How does a small binding domain hold on to a surface that is greasy in one place and acidic in the next? The surface belongs to the leucine-rich repeat domain-containing protein from Collinsella sp. An271, and the binder is a nanobody, a single antibody domain that makes much of its contact through three loops, CDR1 to CDR3. The site offers exposed leucines and a tryptophan, which suit nonpolar or flat side chains. Close by are acidic side chains, which suit positive charge, and stretches of open backbone, which need hydrogen-bonding partners. A good binder has to serve all three without letting one spoil another.

Structures and outcomes alike are computed here, by modelling each complex and judging the interface it forms; none is measured.

The target sequence: MHPASSITSLDLSGCPALVSLDCSGNLIESLDLSGLPALERLDCWDNLIESLDVSACPSLWQLYCQGNRIADLTALREWLAQDGRLGAVEPQLAGEGEIEI

The starting nanobody: QVQLQESGGGLVQAGGSLRLSCVASGRTDGIDRIVWFRQAPGKERKFVAAIQGDVTLYAESVKGRFTISRDNAKNTVHLQMNSLKPEDTAVYYCHSYDRWTREGYWGKGTQVTVSS

Structure prediction before any mutation:
């Protein structure tokens, strides 16, 4: 018998009515949101995601995706800067910046 | 506050081995995942290996050569690096998030140099 285990992938294709998803603190490398038009809150921080496209989630207002490996944050920063949006997209674990203490 | 500290780096000939350690200290209750990254001169920082609970994950370039393991009693994670190649030359960093505060922590890094 083993304690709770971490996941490396998550299949969301059967959940089109999903409003809230918290998959934070796992080993996920990619997350496909194309089947989640009703999603309002996504917490996926502290994974190993390399790219994240939230354009399929028009109802999304909360996004925490810091602590991943997302290299291009342009669209996510623009998303977060809009009124009524809550979350964090930085820092990321991969990239060109110096390591801060 | 959490502090991560890497050790075990050094100079080794190709084909050799090194064992890195990442020790977490401070308020470690929320520290579960440890992820190793490496950064070669002039290159982007790249994922190497991760451990969380019993689950391990490796970059394809190190599978079969590197092994990550954990001593939970000492808040220490080890990276055993075998069959080292010159392309493994980099500064190796460990990272973890505190799951309760959502704060991330990096070590200062340890240099690994593999001579041909």
């Amino acid at each position: 018998m083993h304690p709770a285990s971490s996941i490396t992938s998550l299949d969301l294709s059967g959940c089109p009515a999903l409003v809230s998803l918290d998959c934070s603190g796992n080993l996920i490398e990619s997350l496909d949101l194309s089947g989640l038009p009703a999603l309002e809150r996504l917490d996926c921080w502290d994974n190993l995601i390399e790219s994240l496209d939230v354009s399929a989630c028009p109802s999304l207002w909360q996004l925490y995706c810091q602590g991943n490996r997302i290299a291009d944050l342009t669209a996510l920063r623009e998303w977060l800067a809009q009124d009524g949006r809550l979350g964090a997209v930085e820092p990321q674990l991969a990239g060109e910046g110096e390591i801060e203490i | 506050q959490v502090q991560l500290q890497e050790s075990g780096g050094g100079l080794v000939q190709a084909g050799g081995s090194l064992r890195l350690s990442c020790v977490a200290s401070g308020r470690t209750d929320g520290i579960d995942r440890i992820v190793w990254f490496r950064q070669a001169p002039g290159k982007e920082r790249k994922f190497v290996a991760a451990i969380q609970g019993d689950v391990t994950l490796y970059a394809e370039s190190v599978k079969g050569r590197f092994t990550i393991s954990r001593d939970n009693a000492k808040n220490t994670v080890h990276l055993q690096m075998n069959s080292l190649k010159p392309e493994d030359t980099a500064v190796y960093y460990c990272h973890s998030y505190d799951r309760w505060t959502r704060e991330g922590y990096w070590g200062k890094g340890t240099q690994v140099t593999v001579s041909s």

Residues are numbered straight along each chain, not by an antibody scheme. In the starting model, the binder's Arg33 in CDR1 forms a salt bridge with the target's Asp46, hydrogen-bonds to the backbone of Asn26 and Asp46, and packs on Leu27. Gln52 in CDR2 lies on Ser6 and Leu27. Tyr97 and Arg102 in CDR3 rest against Trp45, while His95 and the framework residues Phe37 and Trp106 cover Leu93. Each mutant below is compared with the best design so far, and its edits are kept only if the prediction improves.

Can I order Val55→Ile with Asp98→Asn without worrying about losing binding? Yes, predicted binding should hold steady, though the best design so far stays as it is. Residue 55, in CDR2, packs on the target's Leu27 both before and after. Residue 98, in CDR3, has no lasting target contact either way. Arg33 loses its hydrogen bond to the backbone of Asp46, apparently at little cost. Isoleucine is only slightly larger than valine and just as nonpolar, which probably explains why Leu27 accepts it.

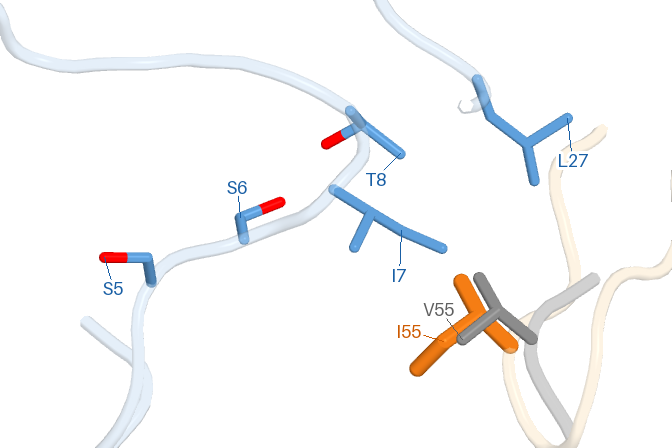
Val55→Ile with the old side chain in gray, the new one in orange and the target's residues, including Ser6, Thr8 and Leu27, in blue. Dashes in these pictures mark polar contacts in a single prediction; the text goes by what most predictions agree on, which may be fewer bonds.

I would like to ask, if you don't mind, whether Val35→Met with Arg102→Glu is bad news for the binding of the binder. Yes, the prediction is bad news: this mutant ranks worse. Val35, in CDR1, packs on the target's Leu48, and Arg102, in CDR3, packs on Trp45. With both edits in place the model gives no dependable placement of the binder, so there are no new contacts to read. Glutamate brings negative charge to an already acidic neighborhood, which may hurt, but the two edits cannot be told apart.

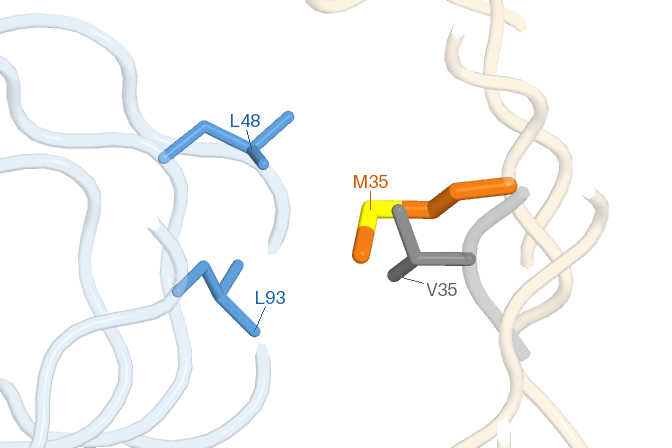
Val35→Met beside the target's Leu48 and Leu93.

Were the binder to carry His95→Gln, how would it fare against the target relative to the best design so far? Likely worse, by this prediction. His95 sits in CDR3 and packs on the target's Leu93. The mutant has no trustworthy modelled pose, so what Gln95 would touch is unknown. This edit stands alone, so the loss belongs to it. A plausible reason is that glutamine lacks histidine's flat aromatic ring, which suits a leucine surface.

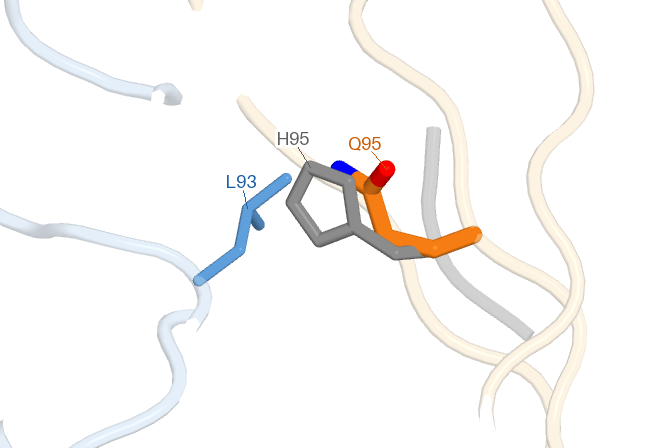
His95→Gln beside the target's Leu93.

Does changing Arg33→Met and Tyr97→Lys leave binding unchanged? No, predicted binding goes down, and by a large margin. Arg33 is the CDR1 residue that bridges to the target's Asp46, and Tyr97 is the CDR3 residue that packs on Trp45, Asp46 and Gly67. The model cannot settle on a position for this mutant. Methionine has no charge to offer Asp46, a likely part of the trouble, yet the pair does not show how much each edit costs.

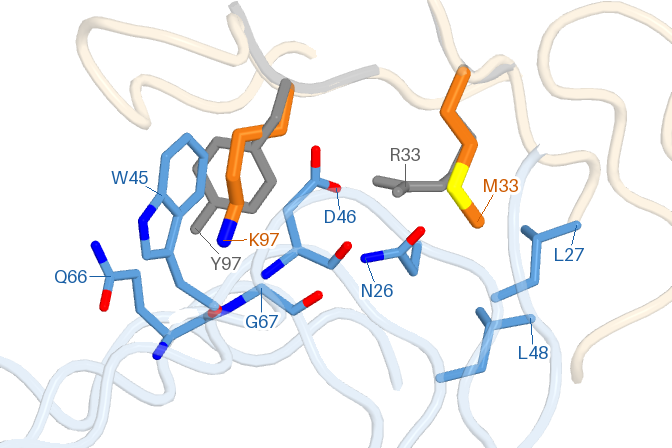
Arg33→Met and Tyr97→Lys, with the mutant laid onto the earlier design's pose, near the target's Leu27, Trp45, Asp46 and Gly67.

Can I order Arg33→Leu without worrying about losing binding? No, predicted binding likely drops. Here the CDR1 position is tested by itself. Arginine's salt bridge with the target's Asp46 and its hydrogen bonds to the backbone of Asn26 and Asp46 are beyond leucine's chemistry, although leucine could in principle still cover Leu27. No reliable arrangement of the two proteins emerges. The simplest inference is that a nonpolar side chain cannot replace a positive charge beside Asp46.

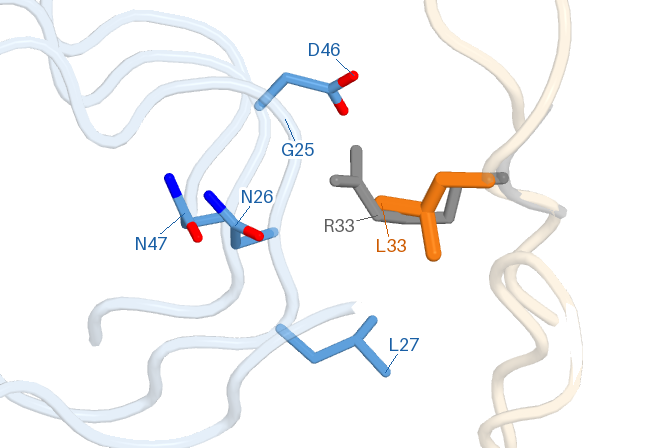
Arg33→Leu, with the mutant laid onto the earlier design's pose, near the target's Asn26, Leu27 and Asp46.

I would like to ask, if you don't mind, whether Gln52→Lys with Tyr97→Arg is bad news for the binding of the binder. Yes, it is predicted to be bad news. Gln52, in CDR2, packs on the target's Ser6 and Leu27 and hydrogen-bonds to the backbone of Gly25. Tyr97, in CDR3, packs on Trp45, Asp46 and Gly67. The mutant's pose is too uncertain to show what replaces these contacts. Both edits add positive charge, and the acidic site does not seem to reward that by itself; which edit does the harm is unresolved.

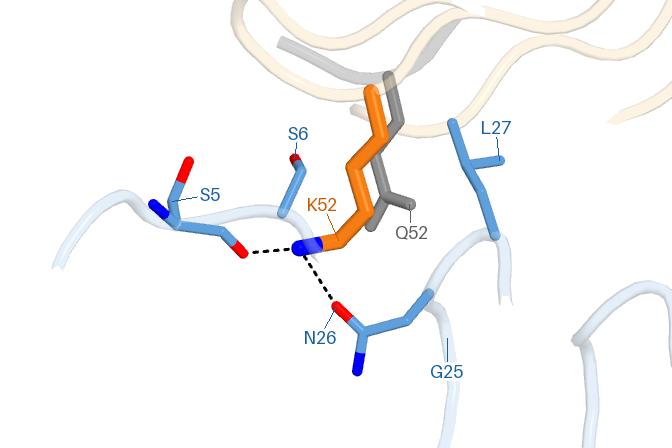
Gln52→Lys near the target's Ser6, Gly25 and Leu27.

Were the binder to carry Asp32→Tyr and Tyr97→Val, how would it fare against the target relative to the best design so far? Likely better, by this prediction, so both edits are carried forward. Asp32, in CDR1, has no steady target contact, whereas Tyr32 packs on Gly25 and hydrogen-bonds to Asp46. In CDR3, Val97 keeps its packing on Asp46 but gives up Trp45 and Gly67. Swapping a negative side chain for a neutral one that can hydrogen-bond plausibly suits a spot near Asp46. The gain still belongs to the pair, since neither edit is tried alone.

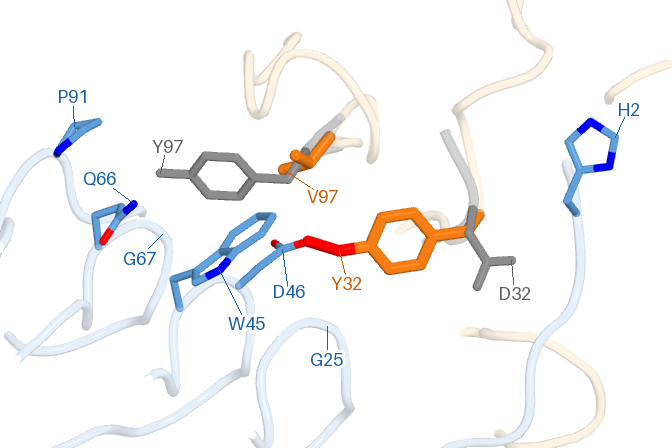
Asp32→Tyr and Tyr97→Val near the target's Gly25, Trp45, Asp46 and Gly67.

Does changing Gln52→Arg and Leu57→Val leave binding unchanged? No, predicted binding goes down. Both positions lie in CDR2. Arg52 packs on the target's Ser5 and Gly25 and hydrogen-bonds to the backbone of Gly25 and Asn26, but Gln52's packing on Leu27 is gone. Val57 trades Leu57's contact with Glu29 for a faint touch on Leu48 and Arg69. The whole binder shifts: Arg99 gains Trp45, while Arg33 loses the backbone of Asn26 and Arg45 loses both the backbone of Leu93 and its packing on Ile99. The long, charged Arg52 may be what forces the shift, though the pair leaves that open.

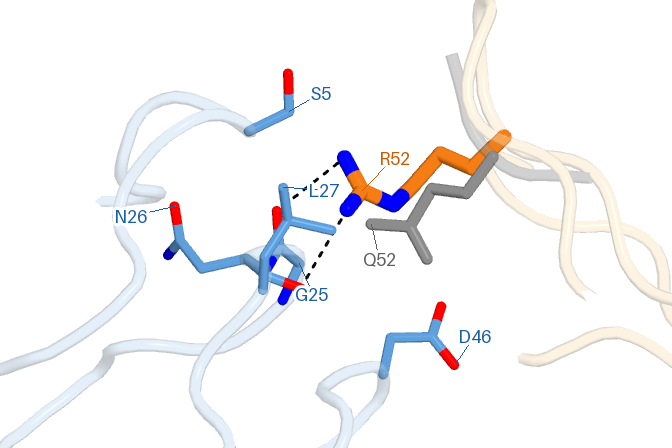
Gln52→Arg, with the old binder laid onto the new pose, near the target's Ser5, Gly25, Asn26 and Leu27.

Can I order Asp29→Phe with Val97→Arg without worrying about losing binding? No, predicted binding likely drops. Residue 29, in CDR1, has no steady target contact before or after. Arg97, in CDR3, keeps the packing on the target's Asp46 and adds a salt bridge to it, while Arg33 stops packing on Leu27. On paper the new salt bridge looks like a gain, so the contacts don't fully explain the result. Perhaps Asp46, already paired with Arg33, has little use for another positive partner.

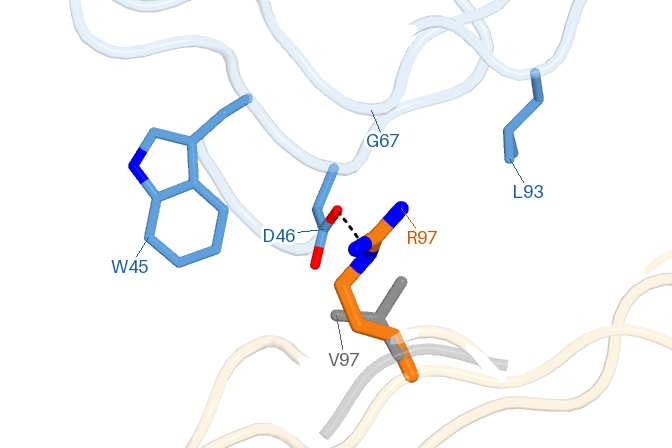
Val97→Arg near the target's Trp45, Asp46 and Gly67.

I would like to ask, if you don't mind, whether Arg33→Lys with Leu57→Val is bad news for the binding of the binder. No, the prediction is good news, and by a large margin, so both edits join the best design so far. Lys33, in CDR1, keeps the salt bridge with the target's Asp46, the hydrogen bonds to the backbone of Asn26 and Asp46, and the packing on Leu27. Val57, in CDR2, packs on Leu27, Glu29 and Leu48, where Leu57 has only Glu29. Arg99 gains Ser24 and Trp45, while Tyr32 loses Gly25 and Asp46, and Lys108 loses Ile101. Lysine preserves the positive charge, which likely matters, but the gain cannot be divided between the edits.

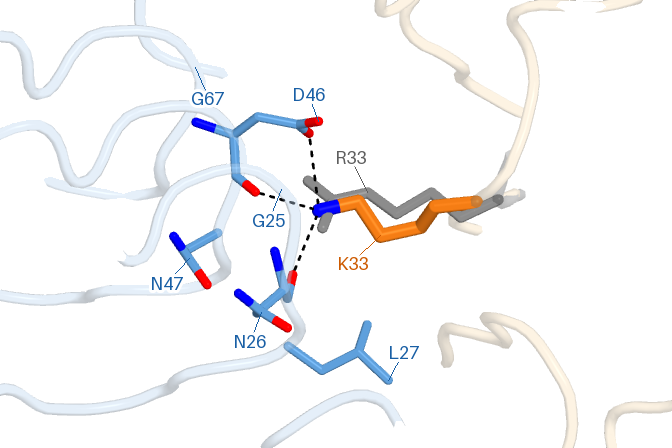
Arg33→Lys near the target's Asn26, Leu27 and Asp46.

Were the binder to carry Val57→Tyr, how would it fare against the target relative to the best design so far? Likely far worse, by this prediction. Tyr57, in CDR2, packs on the target's Thr8, Glu29 and Leu48 and hydrogen-bonds to Glu29, but it loses Leu27. Elsewhere Tyr32 regains Gly25 and Asp46, while Val35 loses Leu48 and Arg99 loses Ser24. New contacts close to the edit do not rescue the mutant. Tyrosine is much larger than valine, and its bulk probably disturbs the fit around it. With a single edit, the loss is clearly its own.

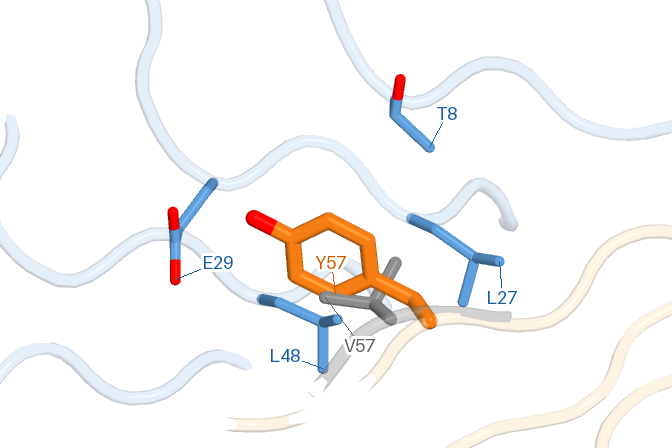
Val57→Tyr near the target's Thr8, Leu27, Glu29 and Leu48.

Does Arg99→Phe leave binding unchanged? Yes, predicted binding is about the same, and arginine stays in the best design so far. Arg99, in CDR3, hydrogen-bonds to the target's Ser24, packs on Ser24 and Trp45, and forms a salt bridge with Asp46. Phe99 drops all of this for a light brush against His2 and Pro3. Meanwhile Tyr32 recovers its packing on Gly25 and its hydrogen bond to Asp46. That recovery may make up for the lost polar contacts.

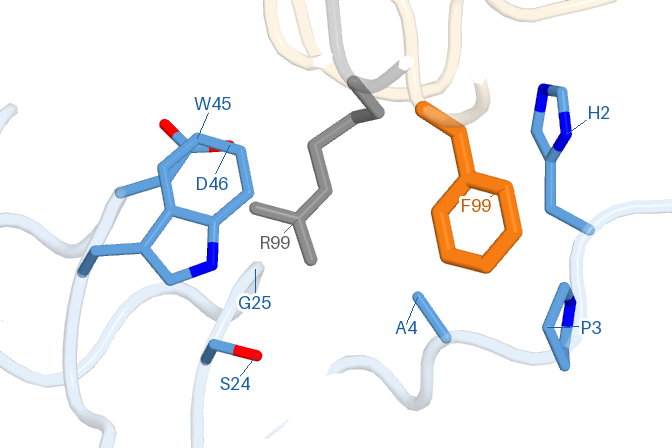
Arg99→Phe near the target's His2, Pro3, Ser24, Trp45 and Asp46.

Can I order Arg99→Lys without worrying about losing binding? Yes, predicted binding should hold steady, with no gain to carry forward. Lys99 keeps the positive charge but makes no lasting contact, so arginine's links to the target's Ser24, Trp45 and Asp46 all go. Tyr32 picks up Gly25 and Asp46, and Val35 lets go of Leu48. Since the charge stays but the contacts do not, Arg99's own grip appears dispensable in this background, perhaps because Tyr32 takes over at Asp46.

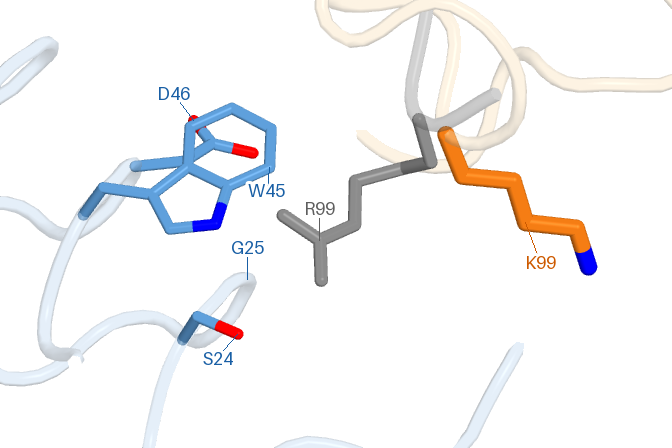
Arg99→Lys near the target's Ser24, Trp45 and Asp46.

I would like to ask, if you don't mind, whether Val35→Met with Gln52→Asn is bad news for the binding of the binder. Yes, it is predicted to be bad news. Asn52, in CDR2, keeps glutamine's contacts with the target's Ser6, Leu27 and the backbone of Gly25, and adds a hydrogen bond to Ser6. Met35, in CDR1, only grazes Leu48 and Leu93, where Val35 packs firmly on Leu48, and Trp106 loses Leu93. Methionine's longer side chain may fit poorly here. The contacts point toward residue 35, but they do not prove it.

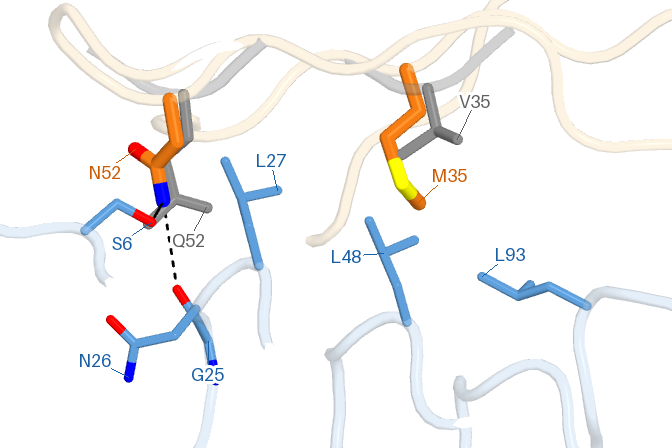
Val35→Met and Gln52→Asn near the target's Ser6, Gly25, Leu27, Leu48 and Leu93.

Were the binder to carry Gln52→Trp and Val55→Asp, how would it fare against the target relative to the best design so far? Likely far worse, by this prediction. Both edits fall in CDR2, where Gln52 contacts the target's Ser6, Leu27 and the backbone of Gly25, and Val55 packs on Ser6 and Leu27. No believable pose comes out of the model. Tryptophan is far bulkier than glutamine, and aspartate puts a charge where a nonpolar side chain meets Leu27. Either could do damage, and the pair hides which does more.

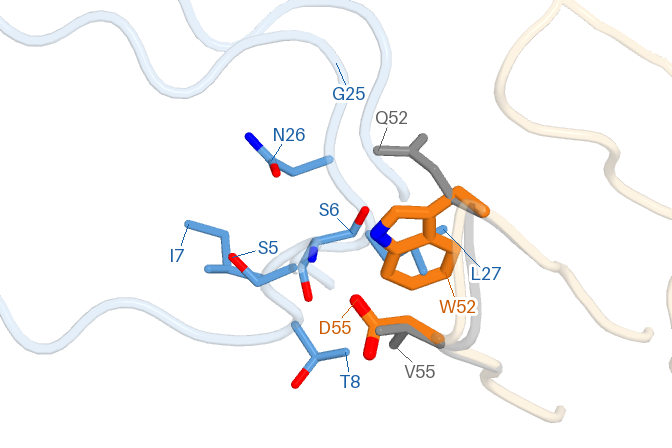
Gln52→Trp and Val55→Asp, with the mutant laid onto the earlier design's pose, near the target's Ser6, Gly25 and Leu27.

Does changing Lys33→Ile and Arg102→Ser leave binding unchanged? No, predicted binding goes down, and steeply. Lys33, in CDR1, holds the target's Asp46 by a salt bridge and reaches the backbone of Asn26 and Asp46. Arg102, in CDR3, packs on Trp45. The modelled complex loses its definition, leaving no contacts to compare. Isoleucine cannot supply the missing charge, which probably contributes, while serine's small side chain offers little to cover Trp45. Their shares remain unknown.

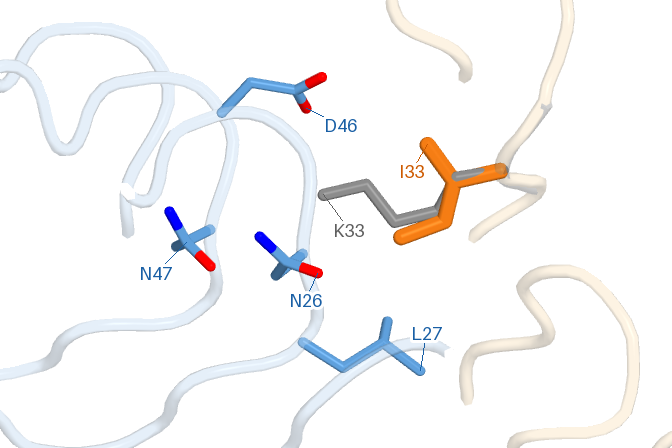
Lys33→Ile, with the mutant laid onto the earlier design's pose, near the target's Asn26, Leu27 and Asp46.

Can I order Gln52→Gly without worrying about losing binding? Yes, predicted binding should improve, and glycine is carried forward. Gln52 packs on the target's Ser6 and Leu27 and hydrogen-bonds to the backbone of Gly25. Gly52, in CDR2, gives that up and keeps a backbone-to-backbone hydrogen bond with Ser6. In CDR1, Ile31 now packs on Met1 and pairs backbone to backbone with His2, and Tyr32 hydrogen-bonds to His2. Val35 loses Leu48. Removing the side chain may let the binder settle against the target's first residues, and because the edit is alone, the gain is its own.

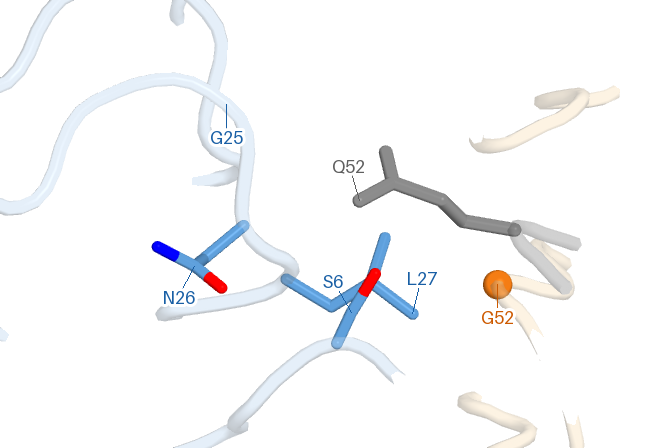
Gln52→Gly near the target's Ser6, Gly25, Asn26 and Leu27.

I would like to ask, if you don't mind, whether Gly52→Met with Arg99→Leu is bad news for the binding of the binder. Yes, the prediction is very bad news. Met52, in CDR2, packs on the target's Leu27 and keeps a hydrogen bond from its own backbone to Ser6. Leu99, in CDR3, holds nothing steadily, so the links to Ser24, Gly25, Trp45 and Asp46 vanish. The binder shifts, and Ile31 and Tyr32 lose Met1 and His2. Restoring bulk at residue 52 may push the loop away, but leucine at 99 could share the blame.

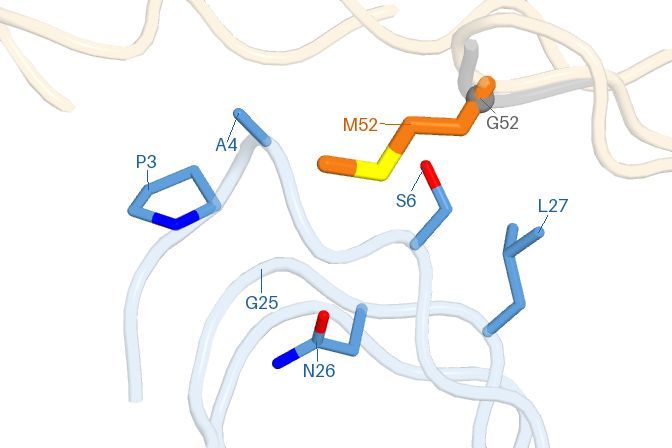
Gly52→Met near the target's Pro3, Ala4, Ser6 and Leu27.

Were the binder to carry Arg99→Thr and Arg102→His, how would it fare against the target relative to the best design so far? Likely worse, by this prediction. Both edits are in CDR3. Thr99 has no steady contact, so arginine's ties to the target's Ser24, Gly25, Trp45 and Asp46 are lost. His102 goes on packing against Trp45, as Arg102 does. Ile31 and Tyr32 also lose Met1 and His2. Threonine is too short and uncharged to replace arginine's salt bridge, a possible cause, but the edits are not separated.

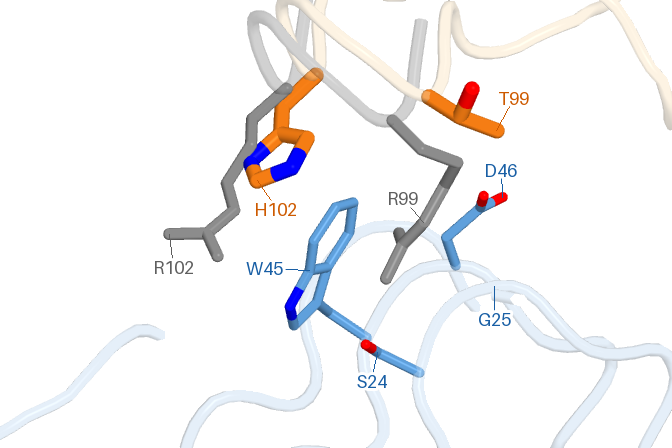
Arg99→Thr and Arg102→His near the target's Ser24, Gly25, Trp45 and Asp46.

The overall best is therefore the design with Tyr32, Lys33, Gly52, Val57 and Val97, predicted to be far better than the starting nanobody.

The final sequence: QVQLQESGGGLVQAGGSLRLSCVASGRTDGIYKIVWFRQAPGKERKFVAAIGGDVTVYAESVKGRFTISRDNAKNTVHLQMNSLKPEDTAVYYCHSVDRWTREGYWGKGTQVTVSS

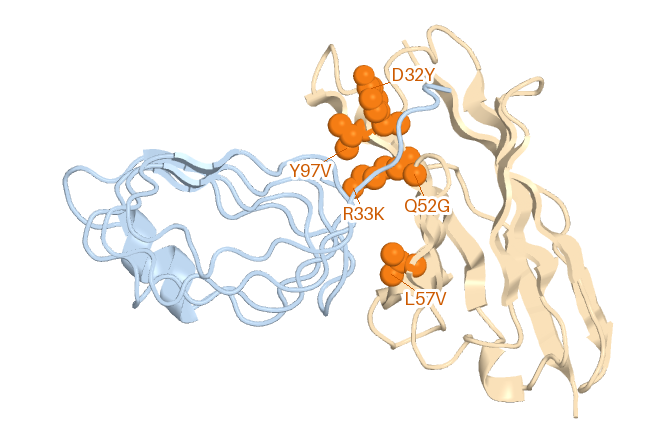
The whole final complex, with the target in pale blue, the binder in pale orange and the side chains that differ from the start as orange spheres.

What, then, does this target want from a binder? Above all, the predictions favor a positive side chain at residue 33, within reach of the target's Asp46 and the backbone of Asn26. Lysine serves in the final design; leucine fails by itself, and methionine and isoleucine fail in company. More positive charge is not automatically better, since arginine or lysine at 97 appears only in losing pairs. Valine is the choice there, though it arrives together with Tyr32.

In CDR2, the predictions favor smallness. Glycine at 52 improves the design by itself, and every larger replacement tried there sits in a losing mutant, always with a partner edit. Valine at 57 covers Leu27, Glu29 and Leu48, while tyrosine is clearly too much. At 55, a nonpolar side chain suits Leu27: isoleucine is tolerated, and aspartate is best avoided, with the caution that it was tried beside Trp52.

In CDR3, histidine at 95 is worth keeping against Leu93. Arginine at 102 is the safer choice beside Trp45, although its replacements were never tested alone. Arginine at 99 is less settled: phenylalanine and lysine match it before Gly52 arrives, while leucine and threonine appear in losing pairs afterward. At 35, valine looks safer than methionine, yet its contact with Leu48 can disappear without harm, as the gain from Gly52 shows.

Finally, the final model touches the target's first residues through Ile31 and Tyr32, and covers Leu93 with Phe37, His95 and Trp106. Preserving both regions is a sensible starting point, though Ile31, Phe37 and Trp106 were never varied, so their importance is inferred from contacts alone.